Engineer: Which surface of the target does this nanobody cover? The target is an ACT domain-containing protein from a Candidatus Lokiarchaeota archaeon.

Target sequence: MKYVTELSIFLPNEPGELAELLKELSESEINVRAISVVETADYGLILLLVDKPKKCIDYLEQNGYEFTSTEVIAVKFGKDASDLFNVANSLGNNKINIDYLYLTTTPKYHSVIIVKVDDPDKAIDVLQKQDFELIEGDDL

Starting nanobody: QVQLQESGGGLVQPGGSLRLSCAASGSISSLLAFGWYRQPPGKQREWVATILEDTPPAYADSVKGRFAISRDNAKNTVYLQMNDLKPEDTAVYYCNAVGIFFESWGQGTQVTVSS

In silico complex, binder last:
């Protein structure tokens, strides 16, 4: 599967909320592959990539969390910063809008580019034709 | 770059209801969340409610059970239904949108609850 599921989870700004979520996921045998935090003054949005996205979604629903899921593309970050330009340029030249992009690390890969686009199927095709190495959700 | 424009504020008696609207335009697909904040007279801005998409929204304790945030994705509009209004709900209400690297704010709409 060429898409990666990204979960965005609302957590109130109270001490220990993130640690408790991570503990609960670990106890449910759901492994976090990558995590990023978007903080506001009053709450955080946790951007999460996990090994078992369907199980994680079921857990979050059953426990009343506010979250969304979206499909993103994971691109192996090569040897230098020109990879970011090359990814963005390839998508732009093919009229694909980038909603957002960030770098993260995973246990298997040192650096991974996560990108959300308006046309994921076309983006995958474009990036593969230009020899970018896409990382599937199961392989993160 | 998201532009937000609130509307629907006004003067209302205690116990009354009011519905605020927030029209969003620009790079909406880049957003993670919408929310409402309010600034009572002489006080700091305070969080009211946040909505993502597919789950129940989150609310400040002071408005739980009285306020409901909702969104209409076809119109790119976020609403705040305010019921059982009290004088302490008097404030300028701001629509807010959160992206990975930014927050966007509207200009605010005045809500006044008085006899």
């Amino acid at each position: 599967m060429k898409y990666v599921t990204e979960l965005s989870i609302f957590l109130p700004n109270e001490p220990g909320e993130l640690a408790e979520l991570l503990k609960e996921l670990s106890e449910s045998e759901i492994n976090v592959r990558a995590i990023s935090v978007v903080e506001t003054a009053d709450y955080g949005l946790i951007l999460l990539l996990v090994d078992k996205p369907k199980k994680c979604i079921d857990y979050l629903e059953q426990n009343g969390y506010e979250f969304t899921s979206t499909e993103v593309i994971a691109v192996k970050f090569g040897k230098d910063a020109s990879d970011l330009f090359n990814v963005a340029n390839s998508l732009g030249n093919n009229k694909i809008n980038i909603d957002y992009l960030y770098l993260t690390t995973t246990p298997k890969y040192h650096s991974v580019i996560i990108v959300k686009v308006d046309d994921p199927d076309k983006a995958i095709d474009v990036l593969q034709k230009q020899d970018f190495e896409l990382i599937e959700g199961d392989d993160l | 770059q998201v532009q937000l424009q609130e509307s629907g504020g006004g003067l209302v008696q205690p116990g009354g209801s009011l519905r605020l609207s927030c029209a969003a335009s620009g790079s909406i697909s880049s957003l993670l969340a919408f929310g409402w904040y309010r600034q009572p007279p002489g006080k700091q801005r305070e969080w009211v409610a946040t909505i993502l998409e597919d789950t129940p929204p989150a609310y400040a304790d002071s408005v739980k059970g009285r306020f409901a945030i909702s969104r209409d994705n076809a119109k790119n509009t976020v609403y705040l239904q305010m019921n059982d209004l009290k004088p302490e709900d008097t404030a300028v209400y701001y629509c807010n949108a959160v992206g990975i690297f930014f927050e966007s704010w509207g200009q605010g709409t005045q809500v006044t609850v008085s006899s």

Analyst: Mostly strands, with the target's Phe10, Val38, Tyr43, Leu45, Leu47, Tyr100 and Tyr102 forming a hydrophobic face. Its Thr40, Asp42, Glu66, Thr68 and Asp99 supply polar groups. Numbering is sequential along each chain, without an antibody scheme. All structures and binding effects here are computed, not measured.

Engineer: In what direction, if any, would Ser30Arg move binding?

Analyst: Sharply downward, by prediction. The binder's Ser30 in CDR1 rests against the target's Asp99. Arginine might seem a natural partner for that acid, but the mutant has no reliable pose, suggesting too little room for a long side chain.

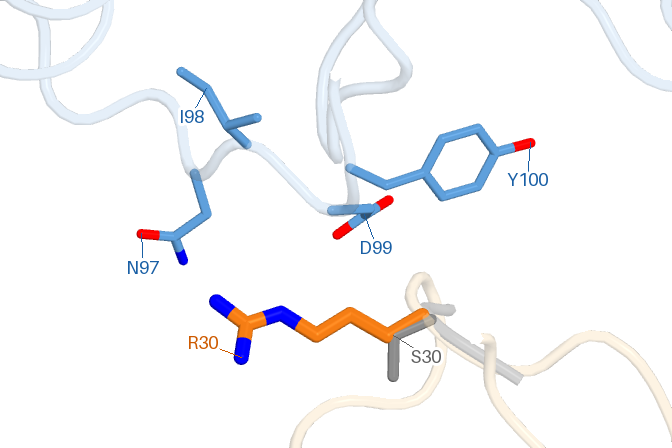
Ser30Arg near the target's Asp99 and Tyr100, with the old side chain gray, the new one orange and target residues blue. Each close-up shows one of several predicted models, with close polar atoms joined by dashes; the description keeps to bonds found in a majority of the models.

Engineer: What is the expected affinity change for Glu53Asp + Phe102Gly?

Analyst: A predicted increase, making this mutant the current lead. In CDR2, Asp53 lies against the target's Thr68 as glutamate does, keeping the charge on a shorter arm. CDR3 position 102 has no lasting target contact either way. The contacts don't explain the gain, and neither swap can claim it alone.

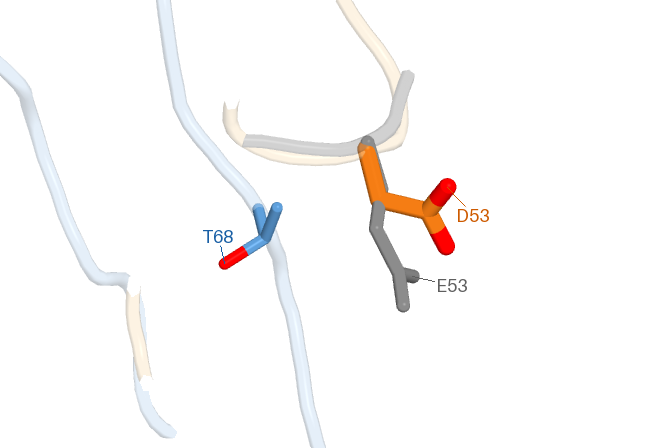
Glu53Asp beside the target's Thr68.

Engineer: Weaker or stronger with Leu32Phe?

Analyst: Much weaker, the prediction says. Leu32 in CDR1 nestles among the target's Val38, Leu45 and Tyr100, while phenylalanine leaves the placement uncertain. The patch is hydrophobic, but a broad, rigid ring probably fits it poorly.

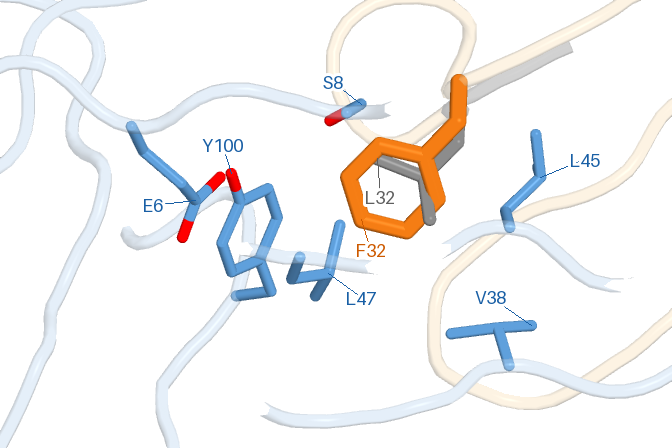
Leu32Phe among the target's Val38, Leu45, Leu47 and Tyr100.

Engineer: I'm worried Glu103Gln might wreck binding. Should I be?

Analyst: Yes, binding is predicted to worsen greatly. Glu103 in CDR3 leans on the target's Thr40, and with glutamine no convincing complex emerges. The two are nearly the same size, so the carboxylate may matter, though no salt bridge appears to explain why.

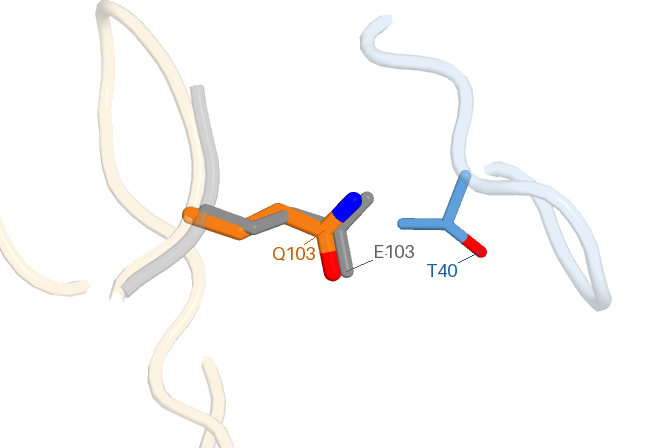
Glu103Gln, laid onto the earlier design's pose, beside the target's Thr40.

Engineer: Would Thr55Ser be worth keeping?

Analyst: Not especially; predicted binding barely changes, so Thr55 stays. In CDR2, serine keeps threonine's packing and backbone hydrogen bond with the target's Phe67. It loses contact with the target's Glu66, while the binder's Leu52 picks up the target's Ser8. The methyl group seems dispensable.

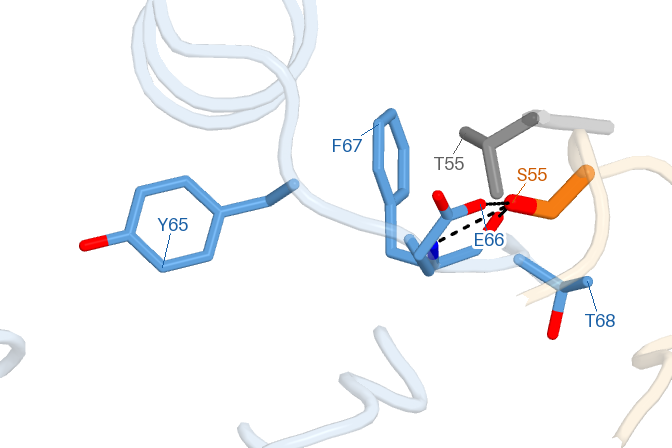
Thr55Ser near the target's Glu66 and Phe67.

Engineer: Which way would Leu52Ile move binding?

Analyst: Downward, in the model. Both residues at this CDR2 position touch the target's Phe10, Leu45, Glu66, Phe67 and Thr68, and hydrogen-bond to Glu66 through their backbone. The binder's Asp53 even gains a hydrogen bond to Thr68. The contacts don't account for the loss; branching nearer the backbone may fit less comfortably.

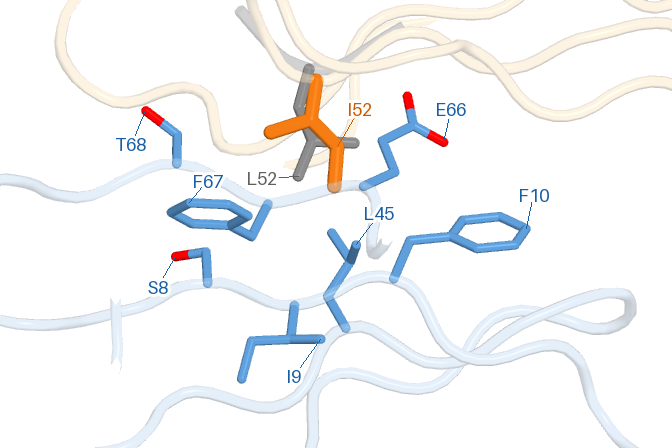
Leu52Ile with the target's Phe10, Leu45, Glu66, Phe67 and Thr68.

Engineer: What affinity change is expected for Ala33Ser?

Analyst: A large predicted decrease. Ala33 in CDR1 only grazes the target's Tyr43 and Leu45, yet serine yields no dependable pose. A hydroxyl may be costly to bury there, or may disturb the loop.

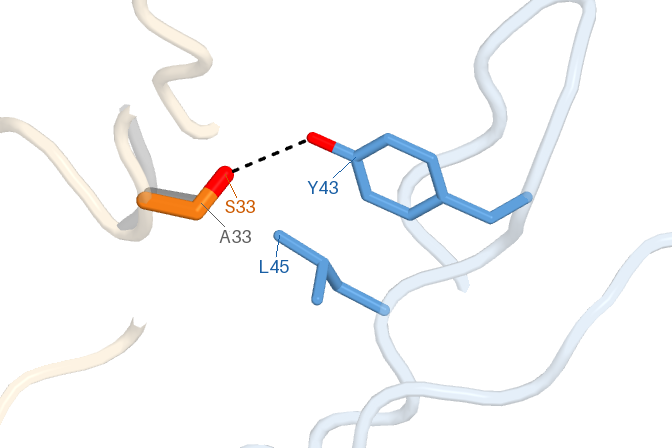
Ala33Ser near the target's Tyr43 and Leu45.

Engineer: Is the binder weaker or stronger with Asp53Leu?

Analyst: Far weaker, as modelled. Aspartate sits against the target's Thr68, and the leucine mutant finds no clear placement. Both acids work here, so this CDR2 site plausibly prefers a polar, perhaps charged, group.

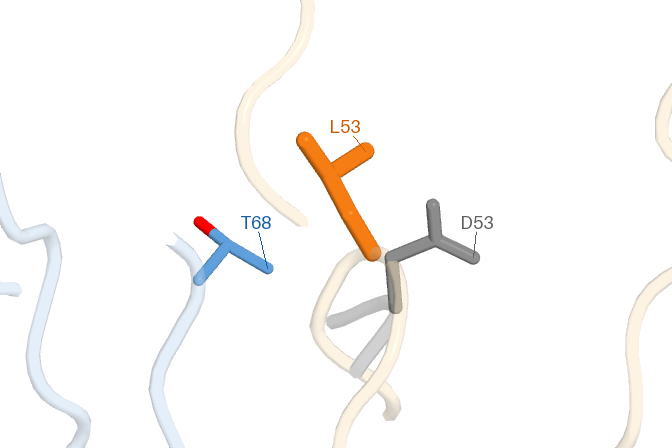
Asp53Leu, laid onto the earlier design's pose, beside the target's Thr68.

Engineer: Should I worry about Asp54Ala + Glu103Asp?

Analyst: Yes, predicted binding falls steeply. CDR2 position 54 holds no consistent target contact before or after, while the shorter Asp103 only brushes the target's Thr40. Reach may matter as well as charge at 103, but removing the acid at 54 could also contribute.

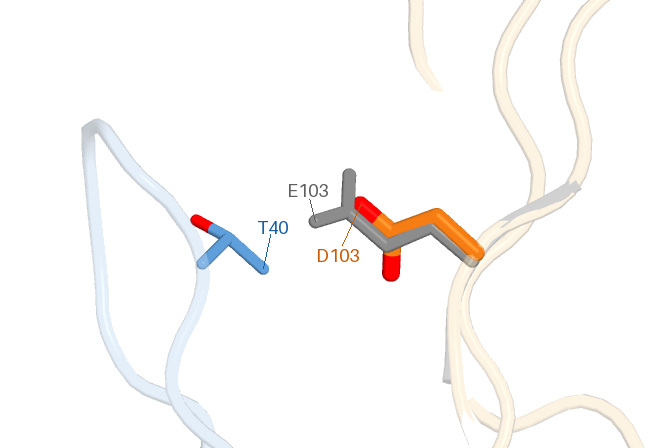
Glu103Asp beside the target's Thr40.

Engineer: Would Asp53Asn + Glu103Asp be worth adopting?

Analyst: No, computed binding declines heavily. The current lead's acids touch the target's Thr68 and Thr40, whereas this mutant has no trustworthy pose. One swap removes a charge and the other shortens a side chain. Glu103Asp features in both of these poor pairs, so asparagine cannot be judged separately.

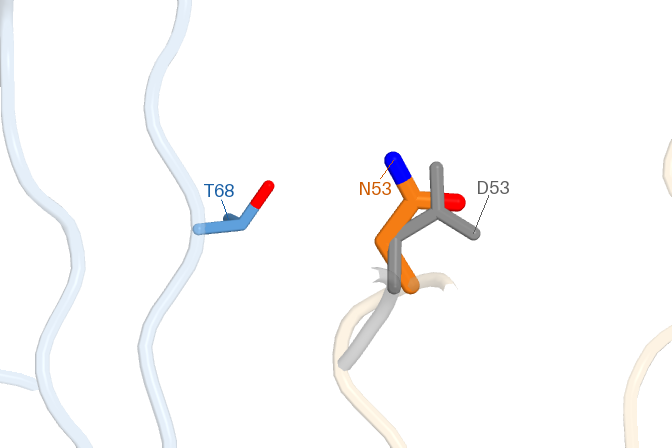
Asp53Asn beside the target's Thr68.

Engineer: Where would Leu52Ile + Glu103Ile take binding?

Analyst: Far downward, by prediction. Leu52's broad contact around the target's Phe10 and Glu66, and Glu103's with Thr40, give way to an unresolved placement. Leu52Ile alone costs less, so putting a hydrocarbon in place of the acid at 103 probably adds to the damage.

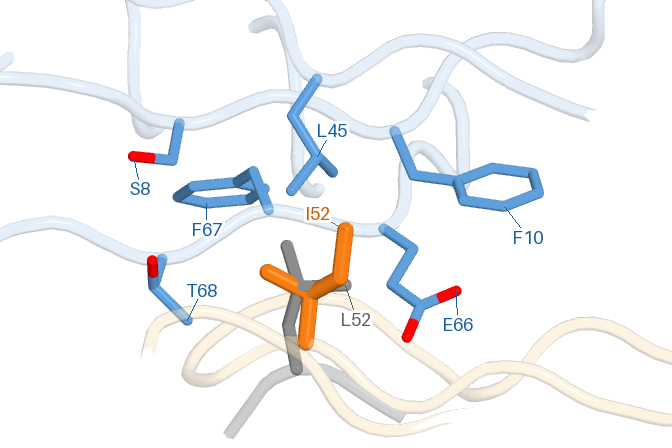
Leu52Ile, laid onto the earlier design's pose, with the target's Phe10, Leu45 and Glu66.

Engineer: What is the expected change for Leu32Ile + Asp54Trp?

Analyst: A predicted decrease. Ile32 keeps the target's Leu45 and gains Leu47, but loses Val38 and Tyr100. Trp54, unlike aspartate, reaches the target's Phe67, Thr68 and Ser69, and the binder's Ala33 settles against Leu45. Those additions may not repay a poorer fit at 32, though the swaps aren't separated.

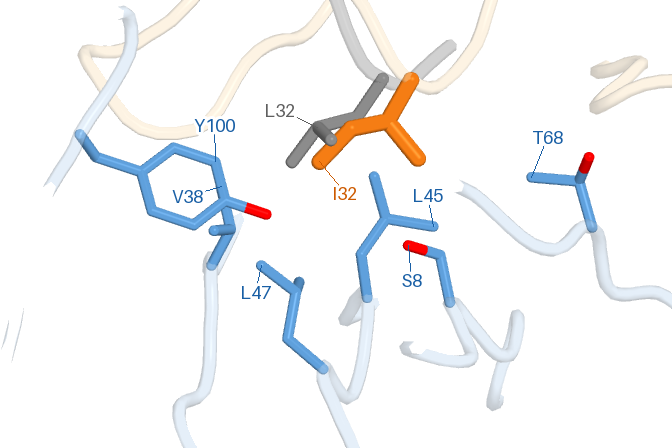
Leu32Ile among the target's Val38, Leu45, Leu47 and Tyr100.

Engineer: Weaker or stronger with Ile100Val?

Analyst: Neither, in the prediction, and isoleucine stays. The binder's Ile100 in CDR3 lies against the target's Tyr100 and Tyr102, while valine retains only Tyr100. A smaller hydrophobic residue with the same branching apparently suffices.

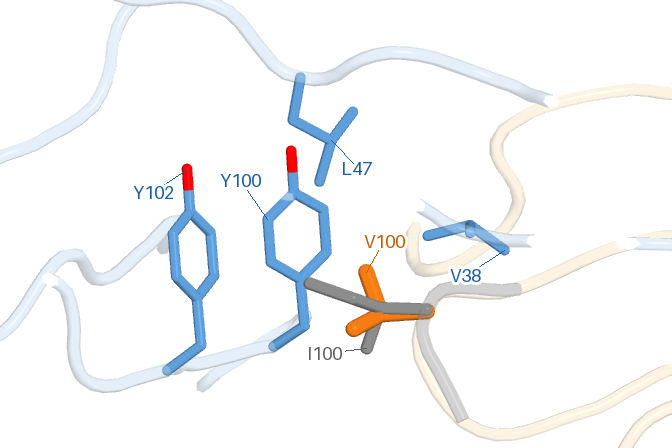
Ile100Val near the target's Tyr100 and Tyr102.

Engineer: Could Ala33Phe + Ile100Leu wreck binding?

Analyst: Yes, it is predicted to be much worse. Ala33 skims the target's Tyr43 and Leu45, and Ile100 meets its two tyrosines, but the mutant has no credible pose. Since even serine is poorly tolerated at 33, crowding by a ring is plausible. Leucine's share is unknown.

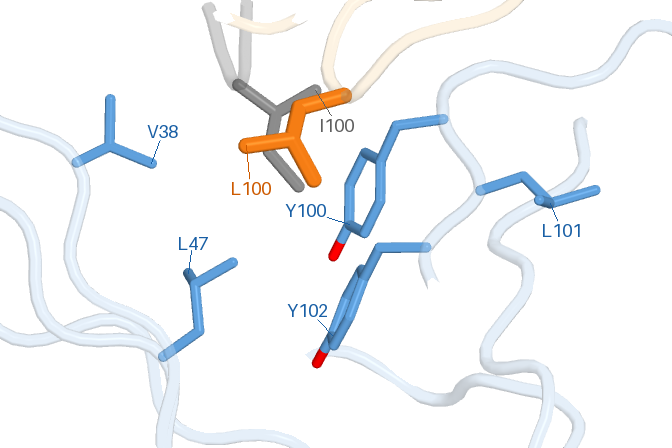
Ile100Leu near the target's Val38, Leu47, Tyr100 and Tyr102.

Engineer: If Pro57Gly were adopted, would it be worth keeping?

Analyst: Yes, predicted binding improves greatly, and this becomes the current lead. Pro57 in CDR2 hardly reaches the target's Glu66, whereas Gly57 hydrogen-bonds to it through the backbone. The binder's Thr55 also bonds to Glu66, giving up its packing and hydrogen bond with the target's Phe67. Glycine offers flexibility and a backbone NH that proline lacks, which probably lets the loop gather around the acid.

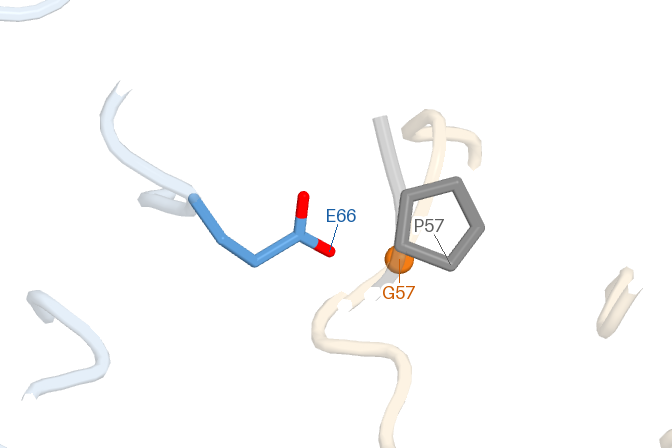
Pro57Gly beside the target's Glu66.

Engineer: In what direction would Thr50Met + Ile100Asp move binding?

Analyst: Downward, as computed. Met50 in CDR2 meets the target's Phe10 and Tyr43 just as threonine does. Asp100 gives up isoleucine's packing on the target's Tyr100 and Tyr102, only skirting Val38, Leu47, Asp99 and Tyr100. The binder's Leu32 loses that Tyr100 too. A charge on a hydrophobic patch beside another acid is a likely cost, though methionine may contribute.

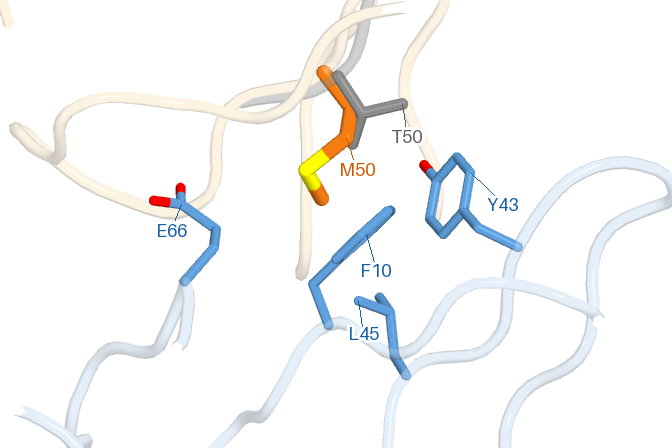
Thr50Met near the target's Phe10 and Tyr43.

Engineer: What is the expected affinity change for Thr50Asn + Ile51Thr?

Analyst: A large predicted decrease. In CDR2, Asn50 still contacts the target's Phe10 and Tyr43, and Thr51 is as marginal to its Glu66 as isoleucine is. The contacts offer no explanation. An amide may suit those rings poorly, or losing Ile51 may loosen the loop's support.

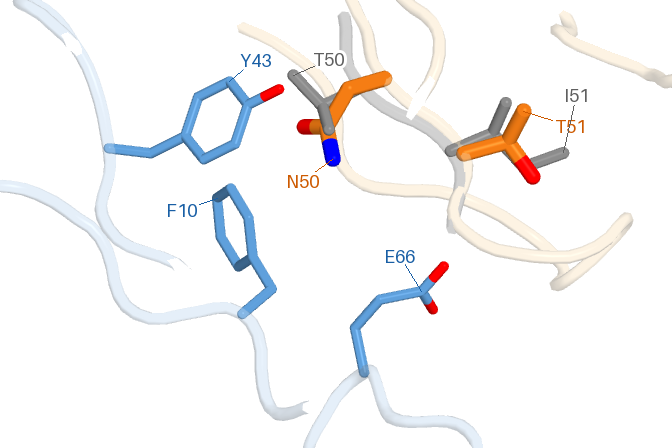
Thr50Asn + Ile51Thr with the target's Phe10, Tyr43 and Glu66.

Engineer: Which design comes out best overall?

Analyst: The one carrying Glu53Asp + Pro57Gly + Phe102Gly. Its modelled interface is confident, and its predicted binding is far better than the starting nanobody's.

Final sequence: QVQLQESGGGLVQPGGSLRLSCAASGSISSLLAFGWYRQPPGKQREWVATILDDTPGAYADSVKGRFAISRDNAKNTVYLQMNDLKPEDTAVYYCNAVGIFGESWGQGTQVTVSS

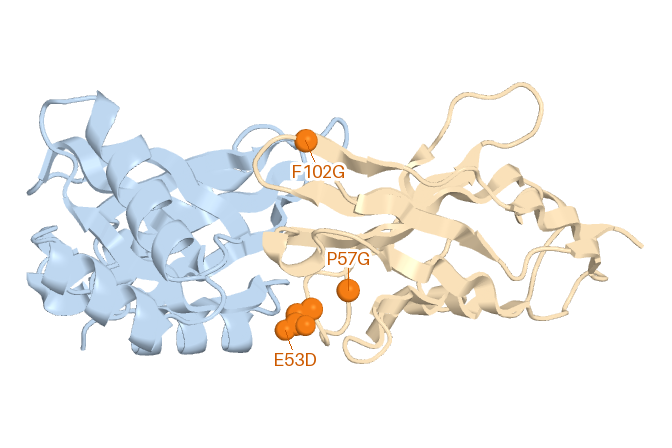
The final complex, with the target pale blue, the binder pale orange and side chains that differ from the start as orange spheres.

Engineer: So what does this target want from a binder?

Analyst: The predictions favor modest hydrophobic side chains on its strands: Leu32 against the target's Val38, Leu45, Leu47 and Tyr100, and isoleucine or valine at binder position 100 beside that tyrosine. In CDR2 they favor Leu52 along the target's Glu66 to Thr68, with hydrogen bonds to Glu66 from Thr55 and the backbones of Leu52 and Gly57.

The binder's Trp47 and Thr50 cover the target's Phe10 and Tyr43. Its Tyr37 bonds to the target's Asp42, and its Ser29 to Asp99 and Lys116, though Trp47, Tyr37 and Ser29 are never varied. Around these, the predictions favor a small Ser30 and Ala33, an acid at 53 by the target's Thr68, and glutamate at 103 by its Thr40.

They argue against bulk at binder positions 30 and 32, a hydroxyl at 33, isoleucine at 52, leucine at 53, proline at 57 and loss of the glutamate at 103. Less firmly, because those swaps come in pairs, they discourage a ring at 33, an acid at 100 and more polar residues at 50 and 51.